# Shaping a nanobody against a regulator of ribonuclease activity B domain

The target is a regulator of ribonuclease activity B domain-containing protein: MQRNPDLYPNDDNGDTLWHIAQQGVDLSKPREIAFSVVFPTKESALEFSVTLLRFEQKVRCCHYAENTAFPMDVTVYPTMVPSYKAISAFEEELATEAKPLGGLNDGWEFSVDTKDA

The starting binder is a nanobody, numbered sequentially along its chain: EVQLVESGGGLVQPGGSLRLSCAASGVTSDTYIMGWFRQAPGKGREFVATHSSGESGSRTNYADSVKGRFTISRDNAGNSVYLQMNSLRAEDTAVYYCLFLLDSGYGGGLGYAYWGQGTQVTVSS

The predicted pose of the binder on its target:
């Protein structure tokens, strides 16, 4: 399988998507993708969560007692075709909303269904 | 295990009032956010109001369409949320759903936000 740089640019997202494509995953289908954003305070994480819920997003929020710098993780689960462009655009939207609250993007993933494998 | 039951819906004339209640059972972790969403026929689920419990106190948020008319509140135990709806309009007609966002924990958490089954509010003359 030859890597197309238009679909898999030479950066972290392009590399991750290329690796997933090499596993035989069909990237043309809409998938639920988990995007994580981490926060230094509960108040900031909950404010971000309210914003996501207002946009009808599926949201998880949890607290890591042992992570003193960024103990709050907010995960959002949009459905999209996992293209480089769509994923990168959504990360940029999350970063824009998270930055005033002290939040940092902490990556994305989606399940490769082990039953397909 | 976590179950949300809404009540207090009904038929009311424009300008009238209703008070919605939502009781949660089976809650075993901290409740971060309680809220109300609504869905009119043929439309998506629309945000109405939230109450969140932060480090230094609570915070409420409202959709612009309901500000000044609707008030969200909770009981002291934190397992019930209410929506006082005043000055009701025909456009408030919808099924109202309560929502609880709990601390989900890693590896064995409660999952995503919990939604009730809904209570119908109909505003009609």
């Amino acid at each position: 399988m030859q890597r197309n740089p238009d679909l898999y640019p030479n950066d972290d997202n392009g590399d991750t998507l290329w690796h997933i494509a090499q596993q035989g995953v069909d990237l043309s289908k809409p998938r639920e993708i988990a995007f994580s954003v981490v926060f230094p305070t509960k108040e900031s994480a909950l404010e971000f969560s309210v914003t996501l819920l207002r946009f009808e997003q599926k949201v998880r929020c949890c607290h890591y007692a042992e992570n003193t710098a960024f103990p709050m993780d907010v995960t959002v689960y949009p459905t999209m075709v996992p293209s480089y462009k769509a994923i990168s655009a959504f990360e940029e939207e999350l970063a824009t909303e998270a930055k005033p609250l002290g939040g940092l993007n902490d990556g994305w993933e989606f399940s490769v269904d082990t039953k397909d494998a | 295990e976590v179950q949300l039951v809404e009540s207090g819906g009904g038929l009311v004339q424009p300008g009238g009032s209703l008070r919605l209640s939502c009781a949660a059972s089976g809650v075993t972790s901290d409740t971060y956010i309680m809220g109300w969403f609504r869905q009119a026929p043929g439309k998506g689920r629309e945000f109405v109001a939230t109450h969140s419990s932060g480090e230094s106190g609570s915070r409420t948020n409202y959709a612009d369409s309901v500000k000044g008319r609707f008030t969200i509140s909770r009981d002291n135990a934190g397992n019930s949320v209410y929506l006082q709806m005043n000055s009701l309009r025909a456009e408030d007609t919808a099924v109202y759903y309560c929502l609880f966002l709990l601390d989900s924990g890693y590896g064995g958490g409660l999952g995503y936000a919990y939604w009730g089954q809904g209570t119908q509010v109909t505003v009609s003359s």

The site on the target joins a helical surface, where L46, V50 and L53 lie among charged residues, to a strand running from V59 to H63. Below, residues belong to the binder unless marked as the target's. All structures and outcomes come from computation, not experiment.

## D to Y at position 103, Y to S at 106, Y to V at 112

In CDR3, D103 grazes the target strand, Y106 contacts target C62, Y64 and D73, and Y112 rests against target K58, R60 and Y77. Do these substitutions improve, impair or maintain binding?

They likely impair it greatly, and no reliable binding position emerges. Removing both tyrosines' contacts may contribute. The starting design remains the incumbent, the best so far, on which each variant is built.

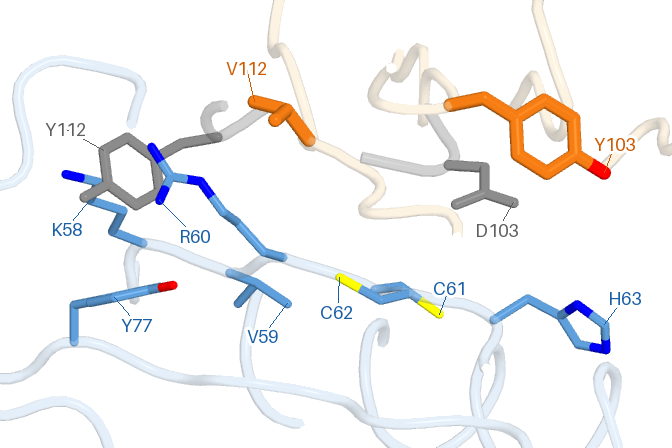
D to Y at 103 and Y to V at 112 near target R60 and C61, with old side chains gray, new ones orange and target residues blue. In every panel, a dashed line is a polar contact in that particular model; the text goes by what most predictions agree on, which may be fewer bonds.

## S to L at position 52, G to Y at 54, G to I at 111

In CDR2, S52 lies against target L46 and G54 brushes it, while G111 in CDR3 grazes target R60. Does enlarging them sacrifice binding strength?

Yes, predicted strength falls. L52, Y54 and I111 reach target E47, E43 and C61 respectively, but the binder shifts and Y32 loses its packing on target K42, L46 and C61, perhaps outweighing the gains.

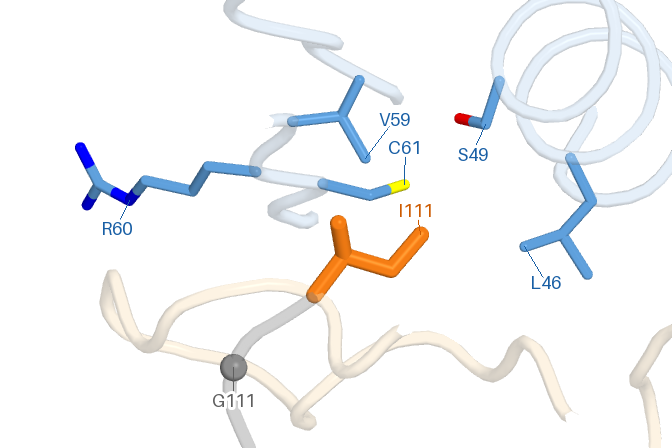
G to I at 111 near target R60 and C61, with the old binder laid onto the new pose.

## G to Y at position 111

G111 only skims target R60. Is tyrosine here good or bad for binding?

Very bad, by prediction. The binder has no dependable placement, suggesting that the loop needs glycine's small size or backbone freedom.

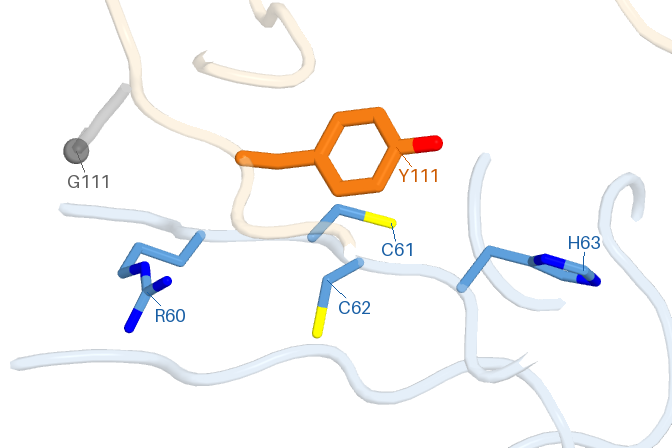
G to Y at 111, laid onto the earlier pose beside target R60 and C61.

## L to S at position 102, S to A at 104, Y to S at 112

In CDR3, L102 grazes target C61, S104 hydrogen-bonds to target R60 and C61, and Y112 lies against target K58, R60 and Y77. Do smaller residues help, hurt or leave binding unchanged?

They likely help, and this variant becomes the incumbent. The binder shifts, with S112 nestling against target R60 and C61 and hydrogen-bonding to the latter's backbone. S102 and A104 make only faint contact. Y32 loses packing, but T31 gains target K42, and L101 gains target S49 and V50. A slimmer loop may seat better, though no one substitution can take the credit.

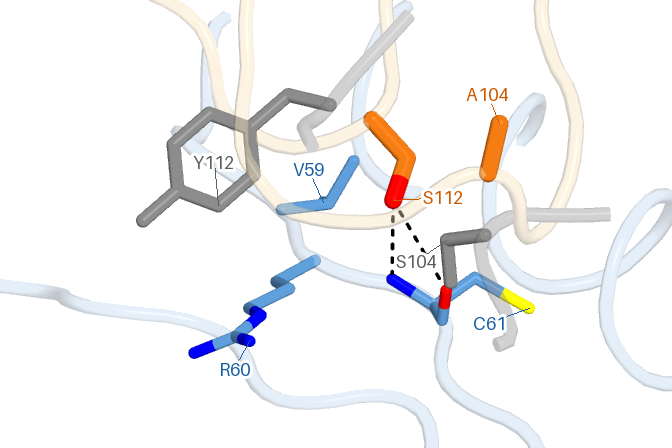
Y to S at 112 and S to A at 104 near target R60 and C61, with the old binder laid onto the new pose.

## I to V at position 33, S to H at 56, S to E at 112

I33 in CDR1 covers target L46, E47 and V50, S56 in CDR2 hydrogen-bonds to target E43, and S112 bonds to the target strand. Does this variant give up strength?

Yes, it is predicted to be weaker. H56 meets target T41 and E43, and E112 forms a salt bridge with target R60. However, serine's bond to the strand disappears, V33 loses target E47, and L101 leaves target V50 and L53. The new charge pair apparently cannot compensate.

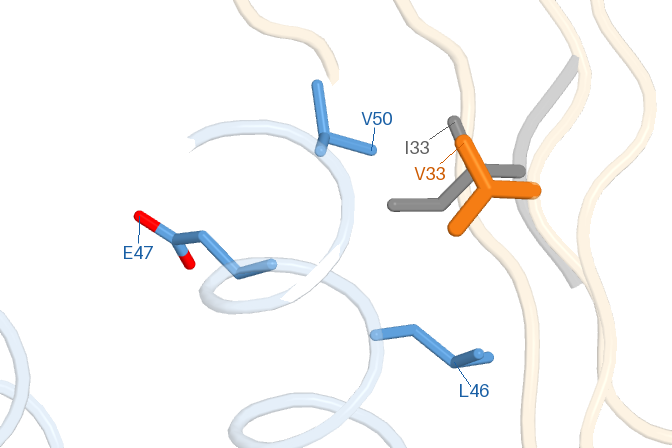
I to V at 33 beside target L46, E47 and V50.

## D to N at position 103, A to L at 104, S to Y at 112

D103 now forms a salt bridge with target K42 and touches target C61 and M72. A104 grazes target C61, to which S112 hydrogen-bonds. Good or bad for binding?

The prediction is very bad, with no credible bound arrangement. Lost charge and crowding along the strand are both plausible causes.

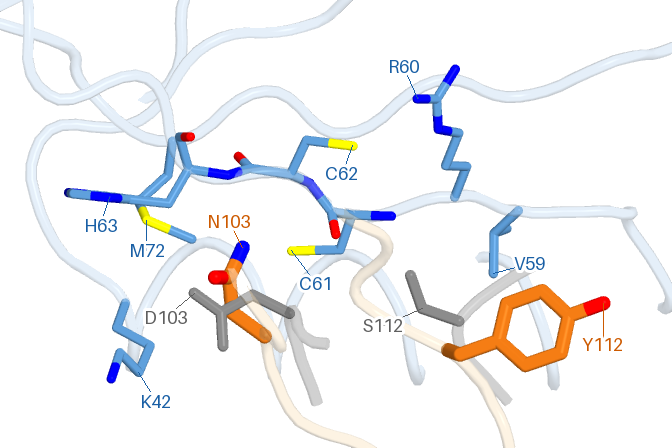
D to N at 103 and S to Y at 112 near target K42, R60 and C61.

## E to D at position 55, L to Y at 99, D to N at 103

E55 in CDR2 makes a backbone hydrogen bond to target E43, L99 in CDR3 rests on target L53, and D103 pairs with target K42. Should binding rise, fall or hold?

It likely falls sharply, and the binder cannot be placed reliably. Neutral asparagine cannot keep the salt bridge, although its companions may share the blame.

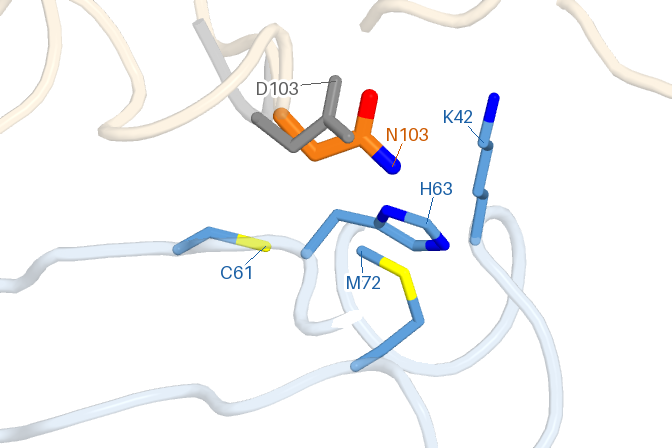
D to N at 103 near target K42, C61 and M72.

## S to N at position 112, A to Q at 113

S112 bonds to the backbone of target C61, and neighboring A113 sits against target L53. Do these substitutions cost strength?

Yes, modelled binding weakens. N112 keeps the hydrogen bond but loses packing on target R60, Q113 only brushes target L53 and V59, and L101 leaves target V50. Polar glutamine probably suits the leucine surface poorly.

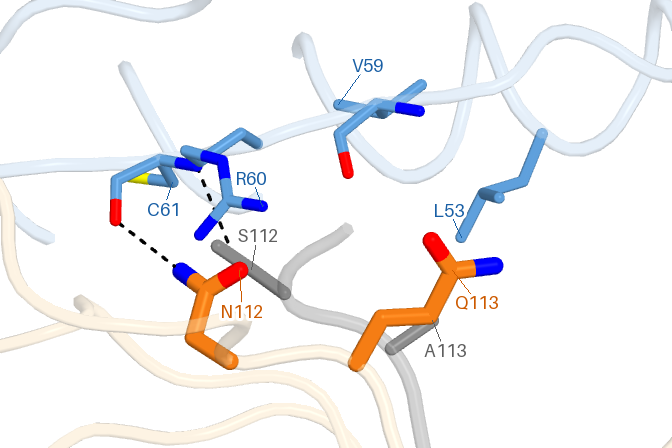
S to N at 112 and A to Q at 113 near target L53, R60 and C61.

## L to R at position 99, S to F at 112

L99 contacts target L53, while S112 fits against target R60 and C61. Is this pair good or bad for binding?

It is predicted to be very bad, yielding no trustworthy complex. A charge beside leucine or a ring in serine's space could each be responsible.

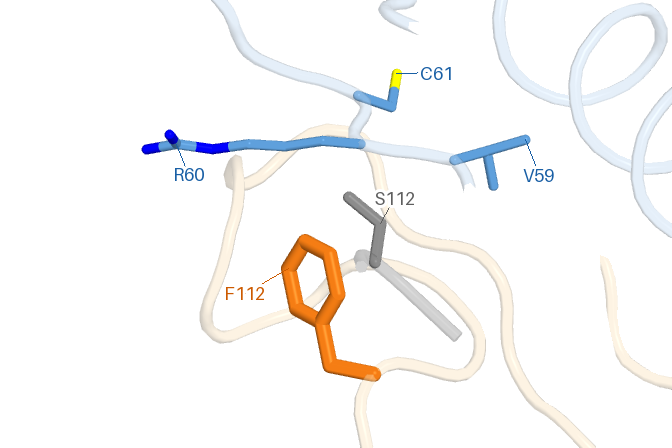
S to F at 112, laid onto the earlier pose beside target R60 and C61.

## T to W at position 50, D to R at 103, A to M at 104

T50 in CDR2 touches target V50, D103 pairs with target K42, and A104 skims target C61. Is binding improved, impaired or maintained?

It is likely much impaired, and no convincing placement appears. Arginine may repel target K42, while the other substitutions add bulk.

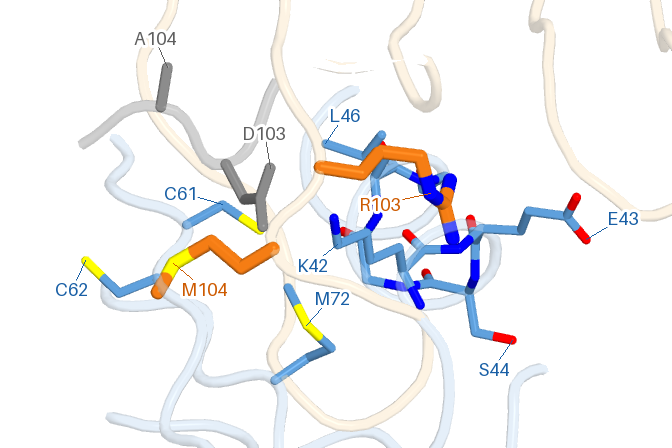
D to R at 103 and A to M at 104, laid onto the earlier pose near target K42, L46 and C61.

## L to F at position 99, Y to A at 106

L99 rests on target L53, while Y106 now has no lasting contact. Does this variant sacrifice strength?

No, predicted strength is roughly preserved, and the incumbent stays. F99 reaches target V50 as well as L53, and A106 stays unengaged. The tyrosine seems dispensable in this pose, though opposing effects could cancel.

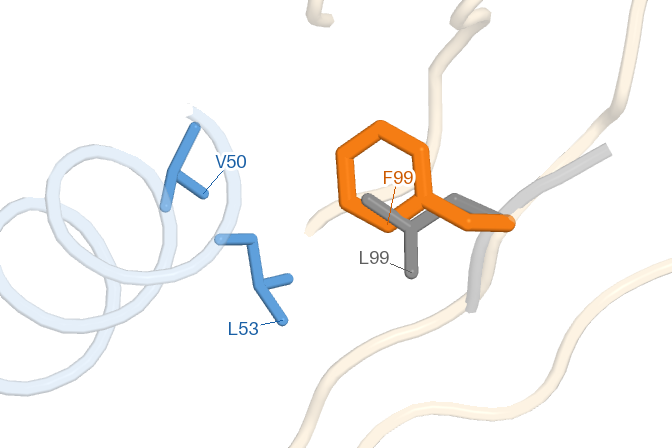
L to F at 99 beside target V50 and L53.

## E to D at position 55, D to N at 103, S to N at 112

E55, D103 and S112 make polar contacts with target E43, K42 and C61 respectively. Are these substitutions good or bad for binding?

Very bad, in the prediction, which settles on no clear pose. Every variant carrying N103 has fared this way, pointing toward the lost charge without isolating it.

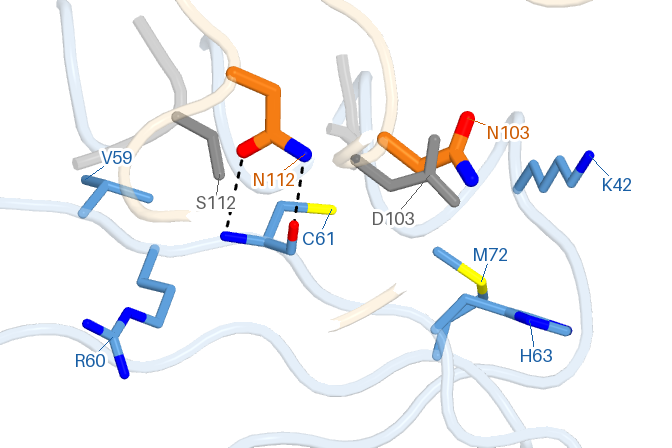
D to N at 103 and S to N at 112 near target K42, R60 and C61.

## I to F at position 33, G to K at 57, G to F at 111

I33 covers target L46, E47 and V50, G57 in CDR2 has no stable contact, and G111 grazes target R60. Does binding gain, suffer or hold?

It likely suffers greatly. F33 keeps the same partners, while K57 and F111 find no steady ones. The contacts do not explain so large a drop, though tyrosine alone at 111 was similarly costly.

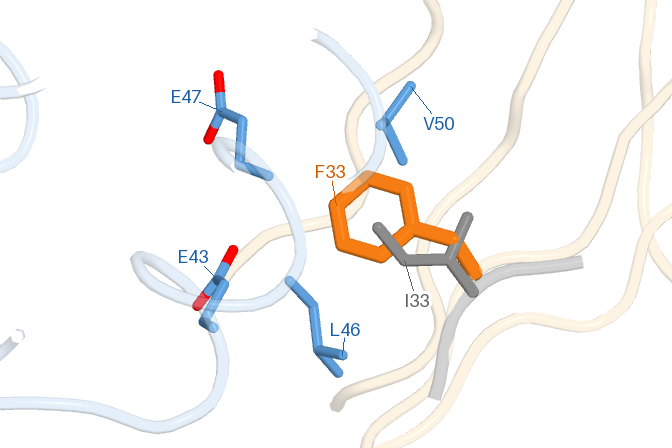
I to F at 33 beside target L46, E47 and V50.

## S to Q at position 112

S112 lies against target R60 and hydrogen-bonds to the backbone of target C61. Does a longer polar side chain cost strength?

Yes, computed binding is weaker. Q112 merely skims the strand, without the bond, and L101 loses target L53. Serine's short reach seems to matter beyond its polarity.

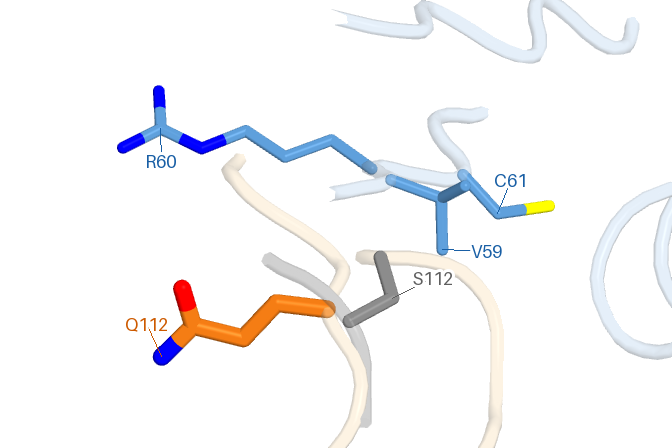
S to Q at 112 beside target V59, R60 and C61.

## D to E at position 103

D103 contacts target C61 and M72 and forms a salt bridge with target K42. Is a longer acid good or bad for binding?

Good, by prediction, and E103 joins the incumbent. It stays against target C61 and M72, while D30 takes over the salt bridge. The extra length may ease the fit while keeping negative charge near the lysine.

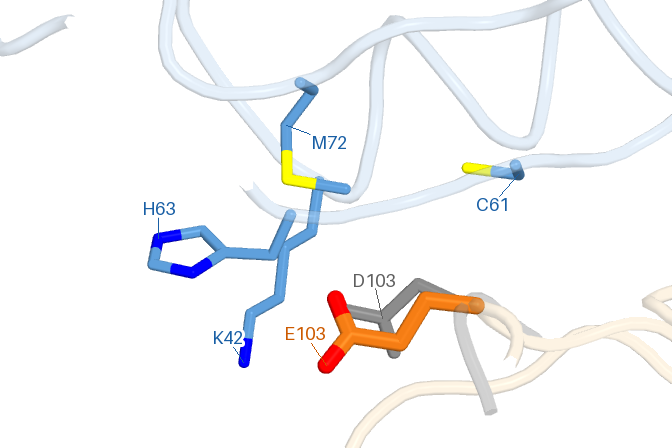
D to E at 103 near target K42, C61 and M72.

## G to K at position 54, A to Y at 104

G54 brushes target E43, and A104 now rests on target R60 and pairs backbone to backbone with target C61. Do these substitutions improve, impair or maintain binding?

They likely impair it. K54 meets target E43, but E55 loses its bond there. Y104 keeps the backbone pairing without packing on target R60, and W115 leaves target L53. The ring may be too large to lie well along the strand.

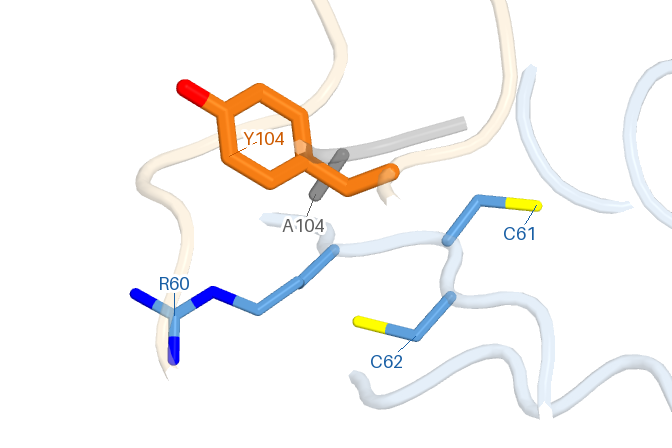
A to Y at 104 beside target R60, C61 and C62.

## Y to L at position 32, G to H at 111, S to M at 112

Y32 in CDR1 grazes target L46, G111 grazes target R60, and S112 bonds to target C61. Is strength sacrificed?

Yes, predicted strength drops steeply. L32 contacts target L46 and C61, H111 pairs with the strand backbone, and M112 touches target R60. Yet serine's bond is gone and the binder shifts, parting D30 and T31 from target K42, and T50 from target V50. The new contacts apparently displace more valuable ones.

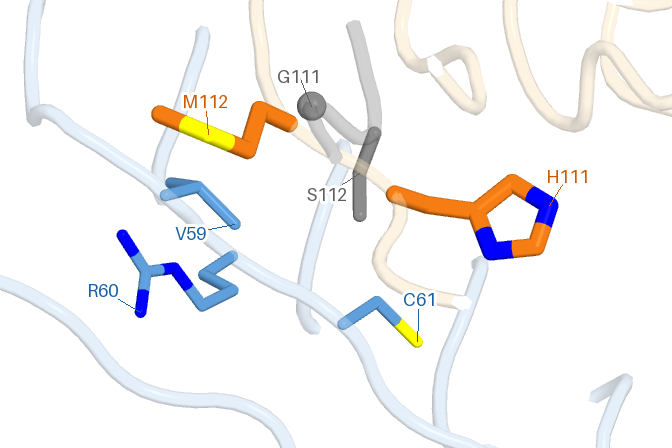
S to M at 112 and G to H at 111 beside target V59, R60 and C61.

## A to V at positions 104 and 113

A104 lies along target R60 and C61, and A113 touches target L53. Are two valines good or bad for binding?

They are predicted to be good, and both are kept. V104 retains its contacts and adds target C62. V113 stays on target L53, though L101 and W115 lose it. Compact branched side chains may fill spare room, but their separate contributions are unknown.

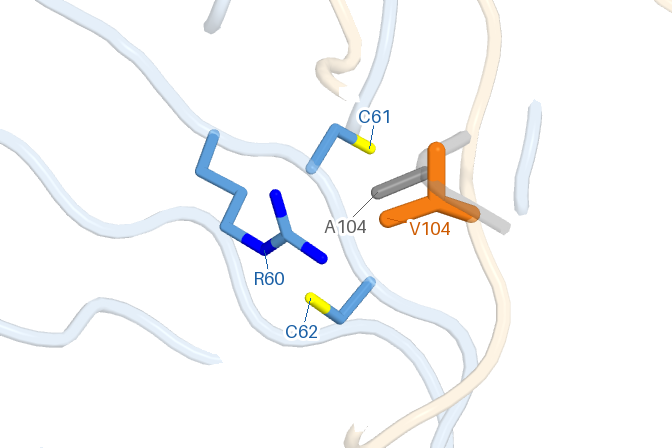
A to V at 104 beside target R60, C61 and C62.

## The resulting design

The best design carries S102, E103, V104, S112 and V113, and is predicted to bind far better than the start: EVQLVESGGGLVQPGGSLRLSCAASGVTSDTYIMGWFRQAPGKGREFVATHSSGESGSRTNYADSVKGRFTISRDNAGNSVYLQMNSLRAEDTAVYYCLFLSEVGYGGGLGSVYWGQGTQVTVSS

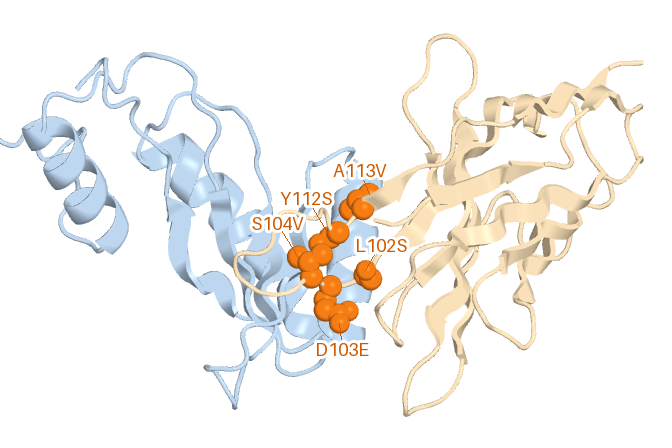
The final complex, with the target pale blue, the binder pale orange and side chains that differ from the start as orange spheres.

What does this target want from a binder? Over target L46, V50 and L53, the predictions favor a largely hydrophobic cover, supplied by I33, F37, T50, L99, L101 and V113. Framework residues extend it, with F47 against target R54 and R45 making a backbone hydrogen bond to target E56.

Along the target strand, they favor compact residues: serine at 112 and valine at 104, which hydrogen-bond to the backbone of target C61 through side chain and backbone respectively. Near target K42, they favor an acid at 103, preferably glutamate, which forms the salt bridge itself in the final model.

The predictions argue against bulk at 111 and longer side chains at 112. Less directly, since those substitutions come only in combinations, they also argue against a neutral or positive residue at 103 and large residues at 104.